Refining a nanobody against a bacterial DNA methyltransferase

The starting design is a 122-residue nanobody facing a largely helical site on a DNA methyltransferase from the Terrabacteria group, possibly a single domain of the enzyme. All structures and outcomes here are computed predictions rather than measurements.

Target sequence: MDRALAARMLEVVQDIPPGRVATYGDVAARAGSASPRFAGWVLAHLSDETTPWHRVIRADGRLVAALREEQSRRLRTEGVPVDDGRVDLAHYRLRE

Starting nanobody, numbered sequentially along the chain: QVQLQESGGGLVQAGGSLRLSCAAAGRISSILVMGWFRQAPGKEREFVGTMLLDDDFTYYADSVKGRFIISRDNAKNTVYLQMNSLKPEDTAVYYCAAREGIFSAVKPKIYWGQGTQVTVSS

Folding the sequences together gives this model.
Amino acid sequence: MDRALAARMLEVVQDIPPGRVATYGDVAARAGSASPRFAGWVLAHLSDETTPWHRVIRADGRLVAALREEQSRRLRTEGVPVDDGRVDLAHYRLRE
Amino acid sequence: QVQLQESGGGLVQAGGSLRLSCAAAGRISSILVMGWFRQAPGKEREFVGTMLLDDDFTYYADSVKGRFIISRDNAKNTVYLQMNSLKPEDTAVYYCAAREGIFSAVKPKIYWGQGTQVTVSS
């Protein structure tokens, strides 16, 4: 496993402020990787209770099905609306 | 609750192939990851490989990369481990594992099968 890249991806995720979201592609790009799918793997395997994994969503604005209920709850608590499993990326996506 | 049942273990000659199956039952809609670990006698359980169920992305330990392939059958809620070019060093009890989608308060819930023995002879 590329431990350095995984650590950078987790650092990117830690820096997403409440009330904002990033896509898996955003996380990968900010960590210096072309692999959104590895970012998904990193979050699925290496997140802990302090990791704001709920602020990372799919490029189409949809939440992953297995995560949808809990992710929606956390996002709404932070003022990010979730409508039918979707976040409005135009309004809530982290700026470059 | 998720129940996992492995099958397909056995004795095989070095260089041979074997396919393990892991059938999942119960509340499987909450499972984010399924995969395989193994434990050789006197050693700690080690990571073999996992699959993200959302997009079928797989990631493998270096020791098995290129030889082992994880796949699944969504209709049967079954994940497979195709083991090719087997070596005596692959001898272990192989465990299926499934991880729930997200940490609630402390640690993610991980479900384990009972294990299936794979023995690779010279």

The binder's CDR2 region lies against the target helix bearing Arg37, Phe38 and Trp41, with an aspartate pairing with target Arg37 and another with target Arg58. CDR1 rests on target Ala44, His45, Ala66 and Leu67, while CDR3 reaches target Ala44, Ser47, Trp53 and Arg74. Each mutant is built on and compared with the baseline, the best design so far. Edits always refer to the binder.

The mutant carrying p.Arg99Tyr+p.Ser104Pro is predicted to bind far worse than the baseline. Binder Arg99 normally hydrogen-bonds to the backbone of target Ala44, while Ser104 only brushes target Arg74. The mutant has no reliable pose. Tyrosine may miss the backbone that arginine reaches, or proline may distort CDR3.

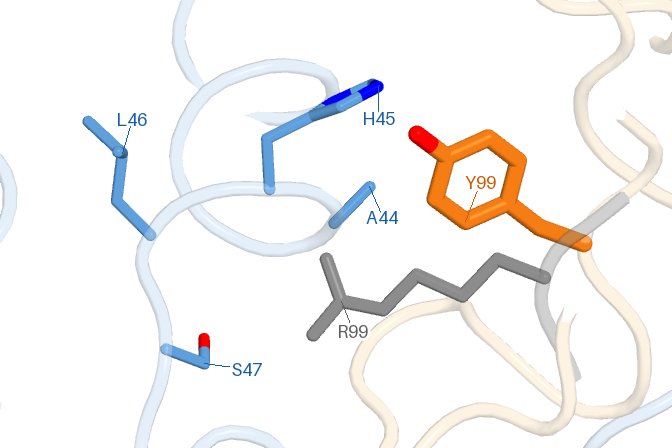
The p.Arg99Tyr edit near target Ala44 and His45, with the old side chain gray, the new one orange and target residues blue. Dashes in these pictures mark polar contacts in a single prediction; a bond that most other predictions lack is treated as absent in the text.

The combination p.Leu52His+p.Ser104Glu+p.Val106Tyr sharply reduces predicted affinity, and its placement becomes uncertain. Of the binder residues replaced, only Leu52 packs appreciably, against target Gly40 and Trp41. Polar histidine may suit that nonpolar surface poorly, although the CDR3 edits could contribute.

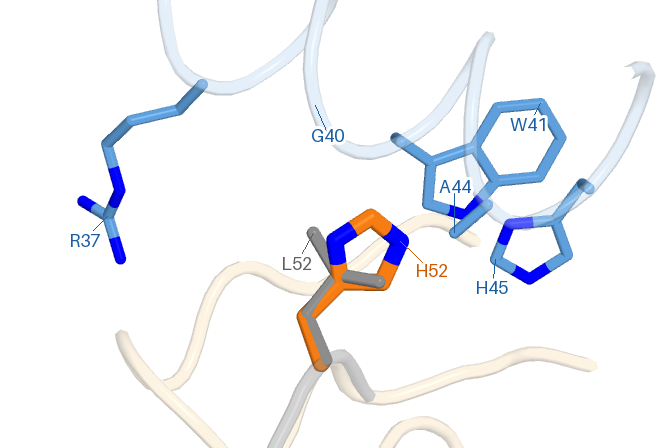
The p.Leu52His edit, overlaid on the baseline pose, near target Gly40 and Trp41.

With p.Ser29Met+p.Leu52His in place, the target is predicted to be engaged far less well, again without a dependable pose. Binder Ser29 merely grazes target Ala66. Histidine at position 52 has now accompanied two large losses with different partners, making it the likelier cause.

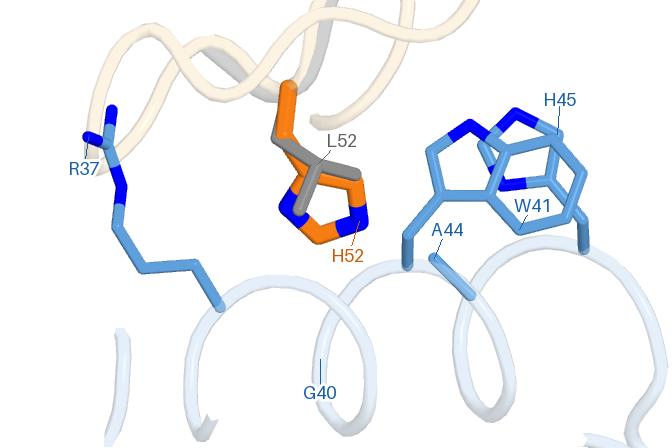
The p.Leu52His edit on the baseline pose, beside target Trp41 and Ala44.

The model estimates that p.Phe57Glu+p.Tyr59Asp greatly diminishes binding. Both original rings pack on target Phe38 and Trp41, with binder Phe57 also covering target Arg37 and binder Tyr59 reaching target Met1. No convincing complex emerges, plausibly because carboxylates give up this packing and are costly to bury against aromatic rings.

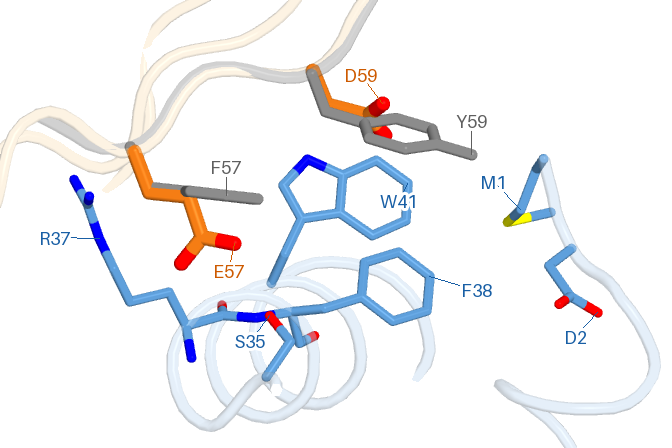
The p.Phe57Glu+p.Tyr59Asp edits, overlaid on the baseline pose, near target Arg37, Phe38 and Trp41.

For p.Arg99Met+p.Gly101Ile+p.Phe103Thr, predicted binding deteriorates severely and the pose is unresolved. Methionine cannot donate the side-chain hydrogen bond to target Ala44, and threonine lacks the ring that rests on target Ser47 and Trp53. Isoleucine also adds bulk near target Ala66 and Leu67. Any of these could be responsible.

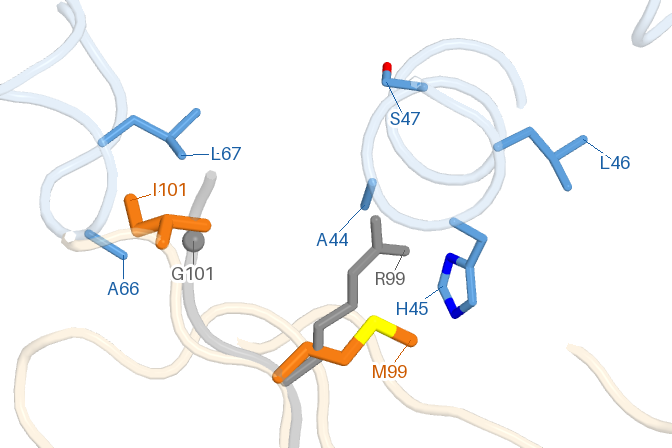
The p.Arg99Met+p.Gly101Ile edits, overlaid on the baseline pose, near target Ala44, Ala66 and Leu67.

The mutant carrying p.Ser29Lys+p.Ser30Thr roughly matches the baseline in predicted binding. Both positions skim target Ala66 before and after, and the lysine also brushes target Ala65. Binder Phe103 loses its packing on target Ser47. This edge of CDR1 appears tolerant, but the starting design remains the baseline.

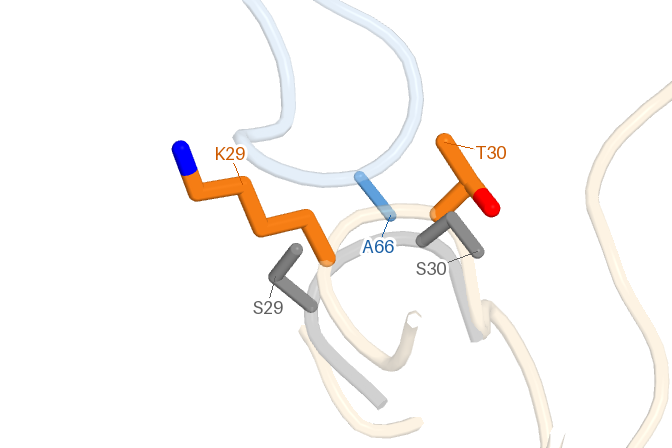
The p.Ser29Lys+p.Ser30Thr edits beside target Ala66.

The pair p.Ser30Arg+p.Asp55Asn enhances predicted affinity and becomes the baseline. Binder Asn55 gives up the salt bridge to target Arg37 but keeps its backbone hydrogen bond, packs on that arginine and bonds to the arginine's backbone. Arg30, like the serine, only grazes target Ala66. Binder Asp56 gains a backbone hydrogen bond to target Arg37, and binder Leu52 shifts from target Trp41 to Ala44. Binder Thr50 loses its bonds to target Trp41 and His45. A closer fit around target Arg37 may outweigh the lost charge pair, though neither edit is tested alone.

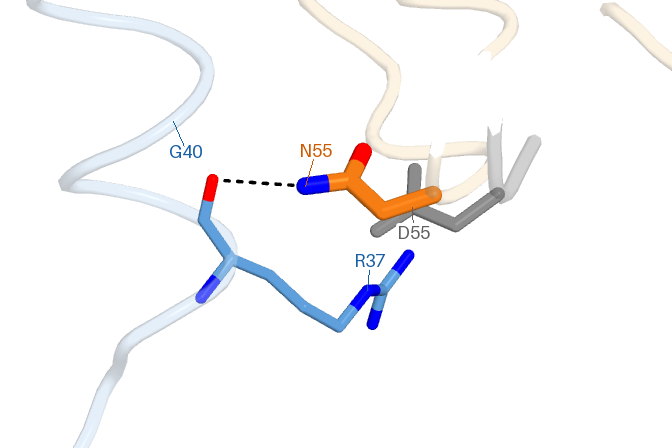
The p.Asp55Asn edit beside target Arg37 and Gly40.

With p.Asp56Asn+p.Phe57Ser+p.Gly101Leu in place, predicted engagement is far poorer and no pose is trustworthy. Serine is too small to replace binder Phe57 across target Arg37, Phe38 and Trp41. That seems a likelier cause than the mild change at position 56, although leucine could also crowd target Leu67.

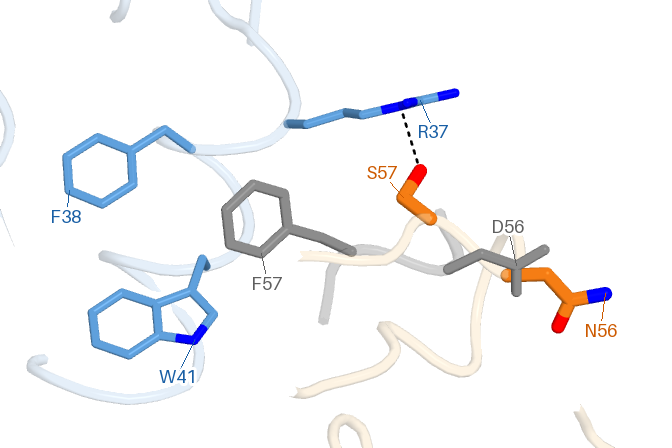
The p.Asp56Asn+p.Phe57Ser edits near target Arg37, Phe38 and Trp41.

The model estimates that p.Asp54Gly+p.Ser104Gly weakens binding drastically, leaving no secure placement. Glycine removes the side chain with which binder Asp54 pairs with target Arg58 and packs on target Val64. Binder Ser104 only skims target Ser47, Asp48 and Glu49, so the lost salt bridge is the stronger suspect, alongside added loop flexibility.

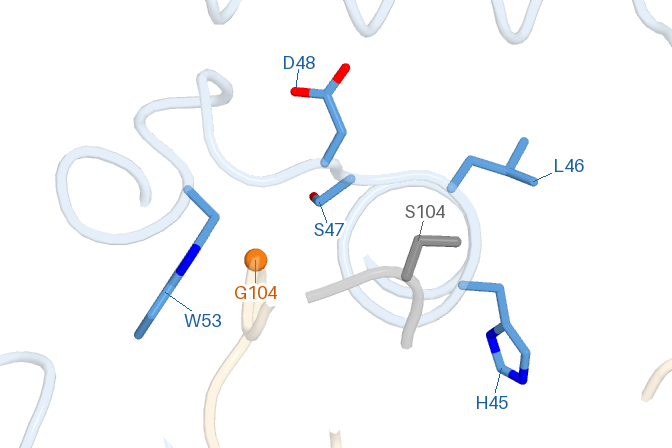
The p.Ser104Gly edit, overlaid on the baseline pose, near target Ser47 and Asp48.

For p.Asp56Trp+p.Phe57Trp, predicted binding falls steeply, with no credible pose. The original residues both meet target Arg37, position 56 through its backbone and position 57 through its ring. Adjacent tryptophans may be too bulky here, even though position 57 stays aromatic.

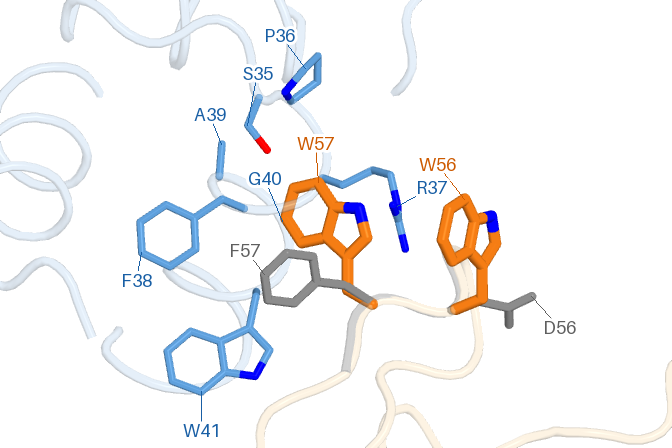
The p.Asp56Trp+p.Phe57Trp edits, overlaid on the baseline pose, near target Arg37, Phe38 and Trp41.

The mutant carrying p.Ile31Leu+p.Asn55Gly is predicted to underperform the baseline by a wide margin and cannot be placed reliably. Binder Ile31 makes only glancing contact with target Ala66, whereas binder Asn55 packs and hydrogen-bonds at target Arg37. Glycine removes that side chain and may loosen the CDR2 turn.

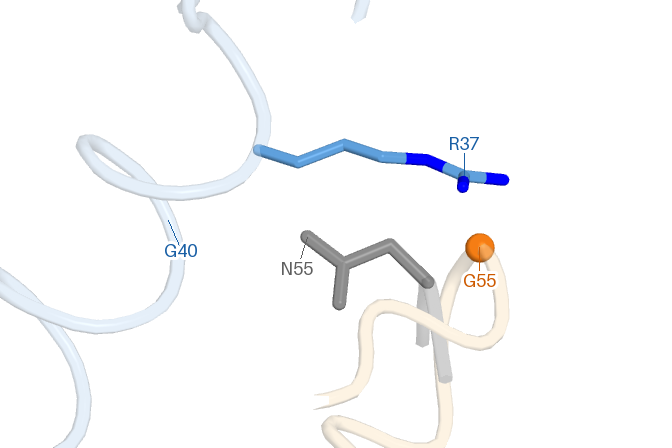
The p.Asn55Gly edit beside target Arg37 and Gly40.

The pair p.Thr50Ser+p.Phe57Leu strongly reduces predicted affinity, and the pose is indeterminate. In this baseline, binder Thr50 only brushes target Trp41 and His45. Leucine keeps position 57 hydrophobic but lacks a flat ring, suggesting that shape matters against target Phe38 and Trp41.

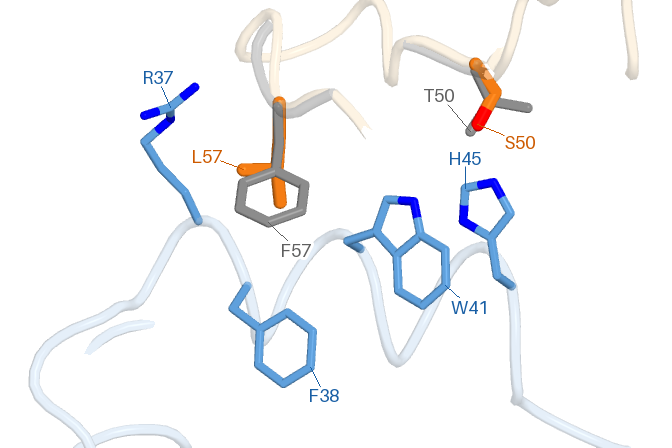
The p.Thr50Ser+p.Phe57Leu edits, overlaid on the baseline pose, near target Phe38, Trp41 and His45.

With p.Ile102Phe in place, the target is predicted to be engaged less well. The ring keeps isoleucine's packing on target Ala44, Trp53 and Leu67 and adds target Leu43. Binder Thr50 regains its hydrogen bonds, and binder Tyr59 bonds to the backbone of target Met1. However, binder Leu52 leaves target Ala44, and binder Asn55 loses its bond to the backbone of target Arg37. The larger ring may shift the binder in this setting, but these mixed changes do not clearly explain the loss.

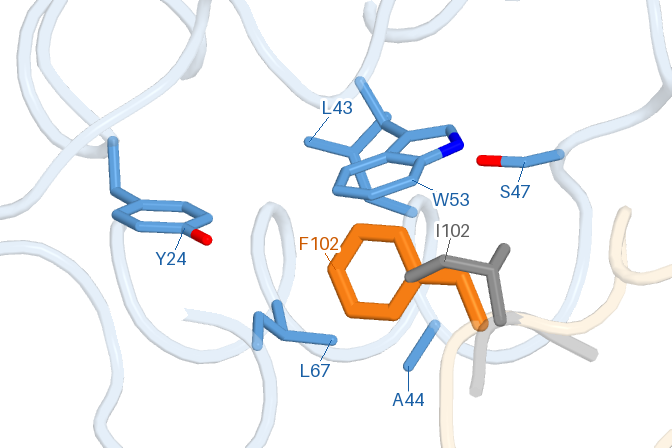
The p.Ile102Phe edit among target Leu43, Ala44, Trp53 and Leu67.

The model estimates that p.Ile31Leu+p.Leu32Met+p.Phe103Leu diminishes binding. Position 31 stays peripheral. Binder Met32 keeps target Ala66 and Leu67 but loses Ala44, as does binder Leu52. In this baseline, binder Phe103 packs on target His45 and forms a backbone-to-backbone hydrogen bond with target Ala44, whereas leucine only grazes them. A looser hold around target Ala44 is a plausible cause.

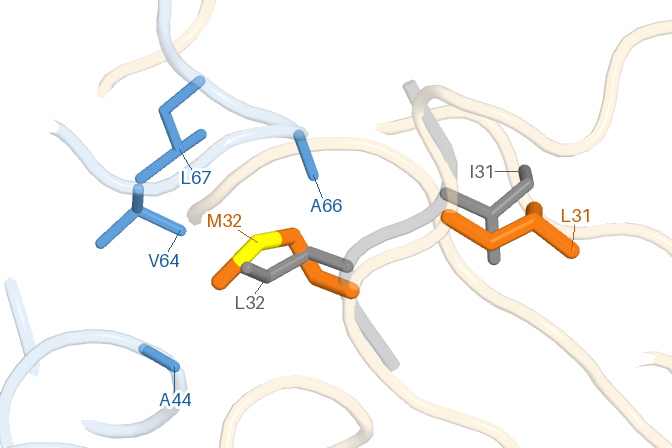
The p.Ile31Leu+p.Leu32Met edits near target Ala44, Ala66 and Leu67.

For p.Phe103Gln, predicted binding improves, and this mutant becomes the baseline. Glutamine preserves the backbone bond to target Ala44 and the packing on target His45, while binder Leu52 loses contact with target Ala44. No new contact explains the gain, although a polar amide may suit the histidine's surroundings.

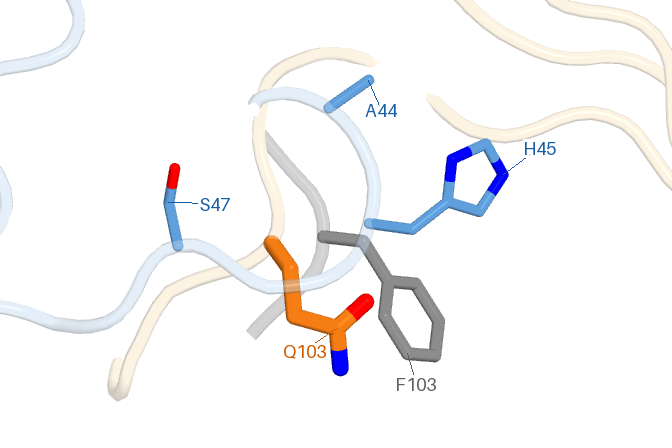
The p.Phe103Gln edit beside target Ala44, His45 and Ser47.

The mutant carrying p.Val33Ala+p.Ile102Phe is predicted to outperform the baseline and replaces it. Alanine largely withdraws from target His45, where binder Thr50 now packs and hydrogen-bonds. Position 102 keeps target Trp53 and trades target Leu67 for Ser47. The binder's framework Phe47 gains packing on target Trp41, while binder Asn55 and Asp56 lose their hydrogen bonds to target Arg37. Since p.Ile102Phe alone was unfavorable earlier, Ala33 or the inherited Gln103 may let the ring settle differently.

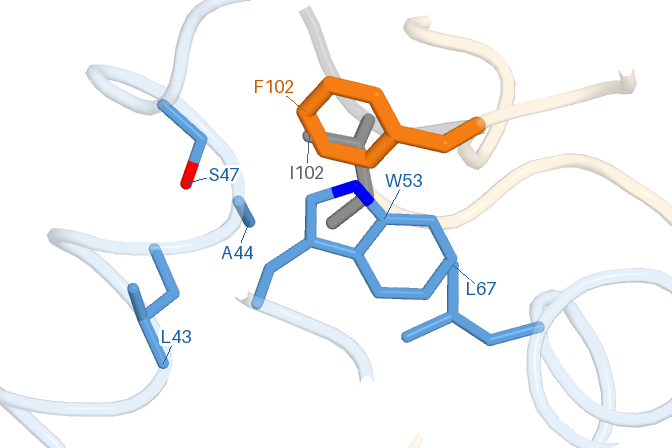
The p.Ile102Phe edit near target Ser47, Trp53 and Leu67.

The combination p.Ile31Thr+p.Asp54Glu+p.Ile110Thr enhances predicted affinity and is kept. Binder Glu54 retains the salt bridge to target Arg58 and the packing on target Val64. Position 31 still grazes target Ala66, and position 110 has no steady contact. Longer reach or less exposed hydrophobic surface might help, but the contacts do not settle the cause.

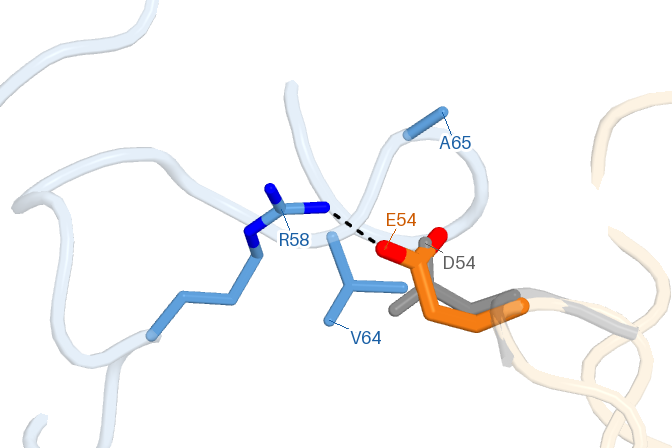
The p.Asp54Glu edit beside target Arg58 and Val64.

This mutant is the best design overall, with a confidently modelled interface and predicted binding far better than at the start. It carries p.Ser30Arg+p.Ile31Thr+p.Val33Ala+p.Asp54Glu+p.Asp55Asn+p.Ile102Phe+p.Phe103Gln+p.Ile110Thr.

Final sequence: QVQLQESGGGLVQAGGSLRLSCAAAGRISRTLAMGWFRQAPGKEREFVGTMLLENDFTYYADSVKGRFIISRDNAKNTVYLQMNSLKPEDTAVYYCAAREGFQSAVKPKTYWGQGTQVTVSS

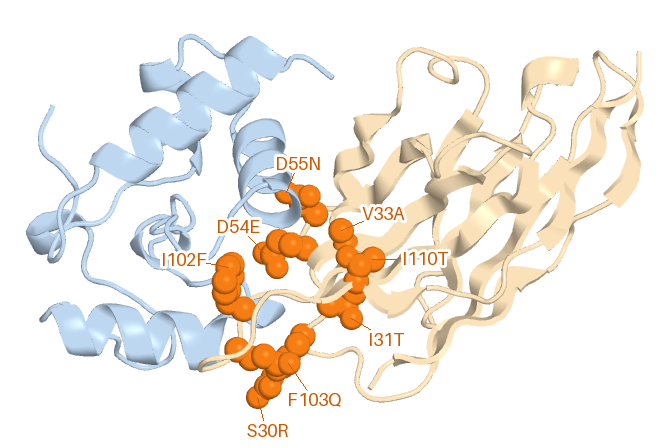
The final complex, with the target pale blue, the binder pale orange and side chains that differ from the start as orange spheres.

The predictions favor a binder that covers the target's Phe38 and Trp41 patch with Phe57 and Tyr59, supported by Leu52 and Phe47. Around this core, they favor an acid at position 54 for target Arg58, asparagine at 55 against target Arg37, and Thr50 bonding to target Trp41 and His45. Binder Leu32 supplies nonpolar packing on target Ala44 and Leu67, and binder Arg99 reaches the backbone of target Ala44. Glutamine is preferred at 103, while phenylalanine at 102, against target Trp53, is favored only in combination with Ala33 and Gln103. At the rim, the final model pairs binder Arg30 with target Glu69.

The predictions argue against replacing Phe57 or Arg99, putting an acid at 59 or histidine at 52, and cutting positions 54 or 55 back to glycine. Each of these was tested alongside other edits, so the cautions are inferences.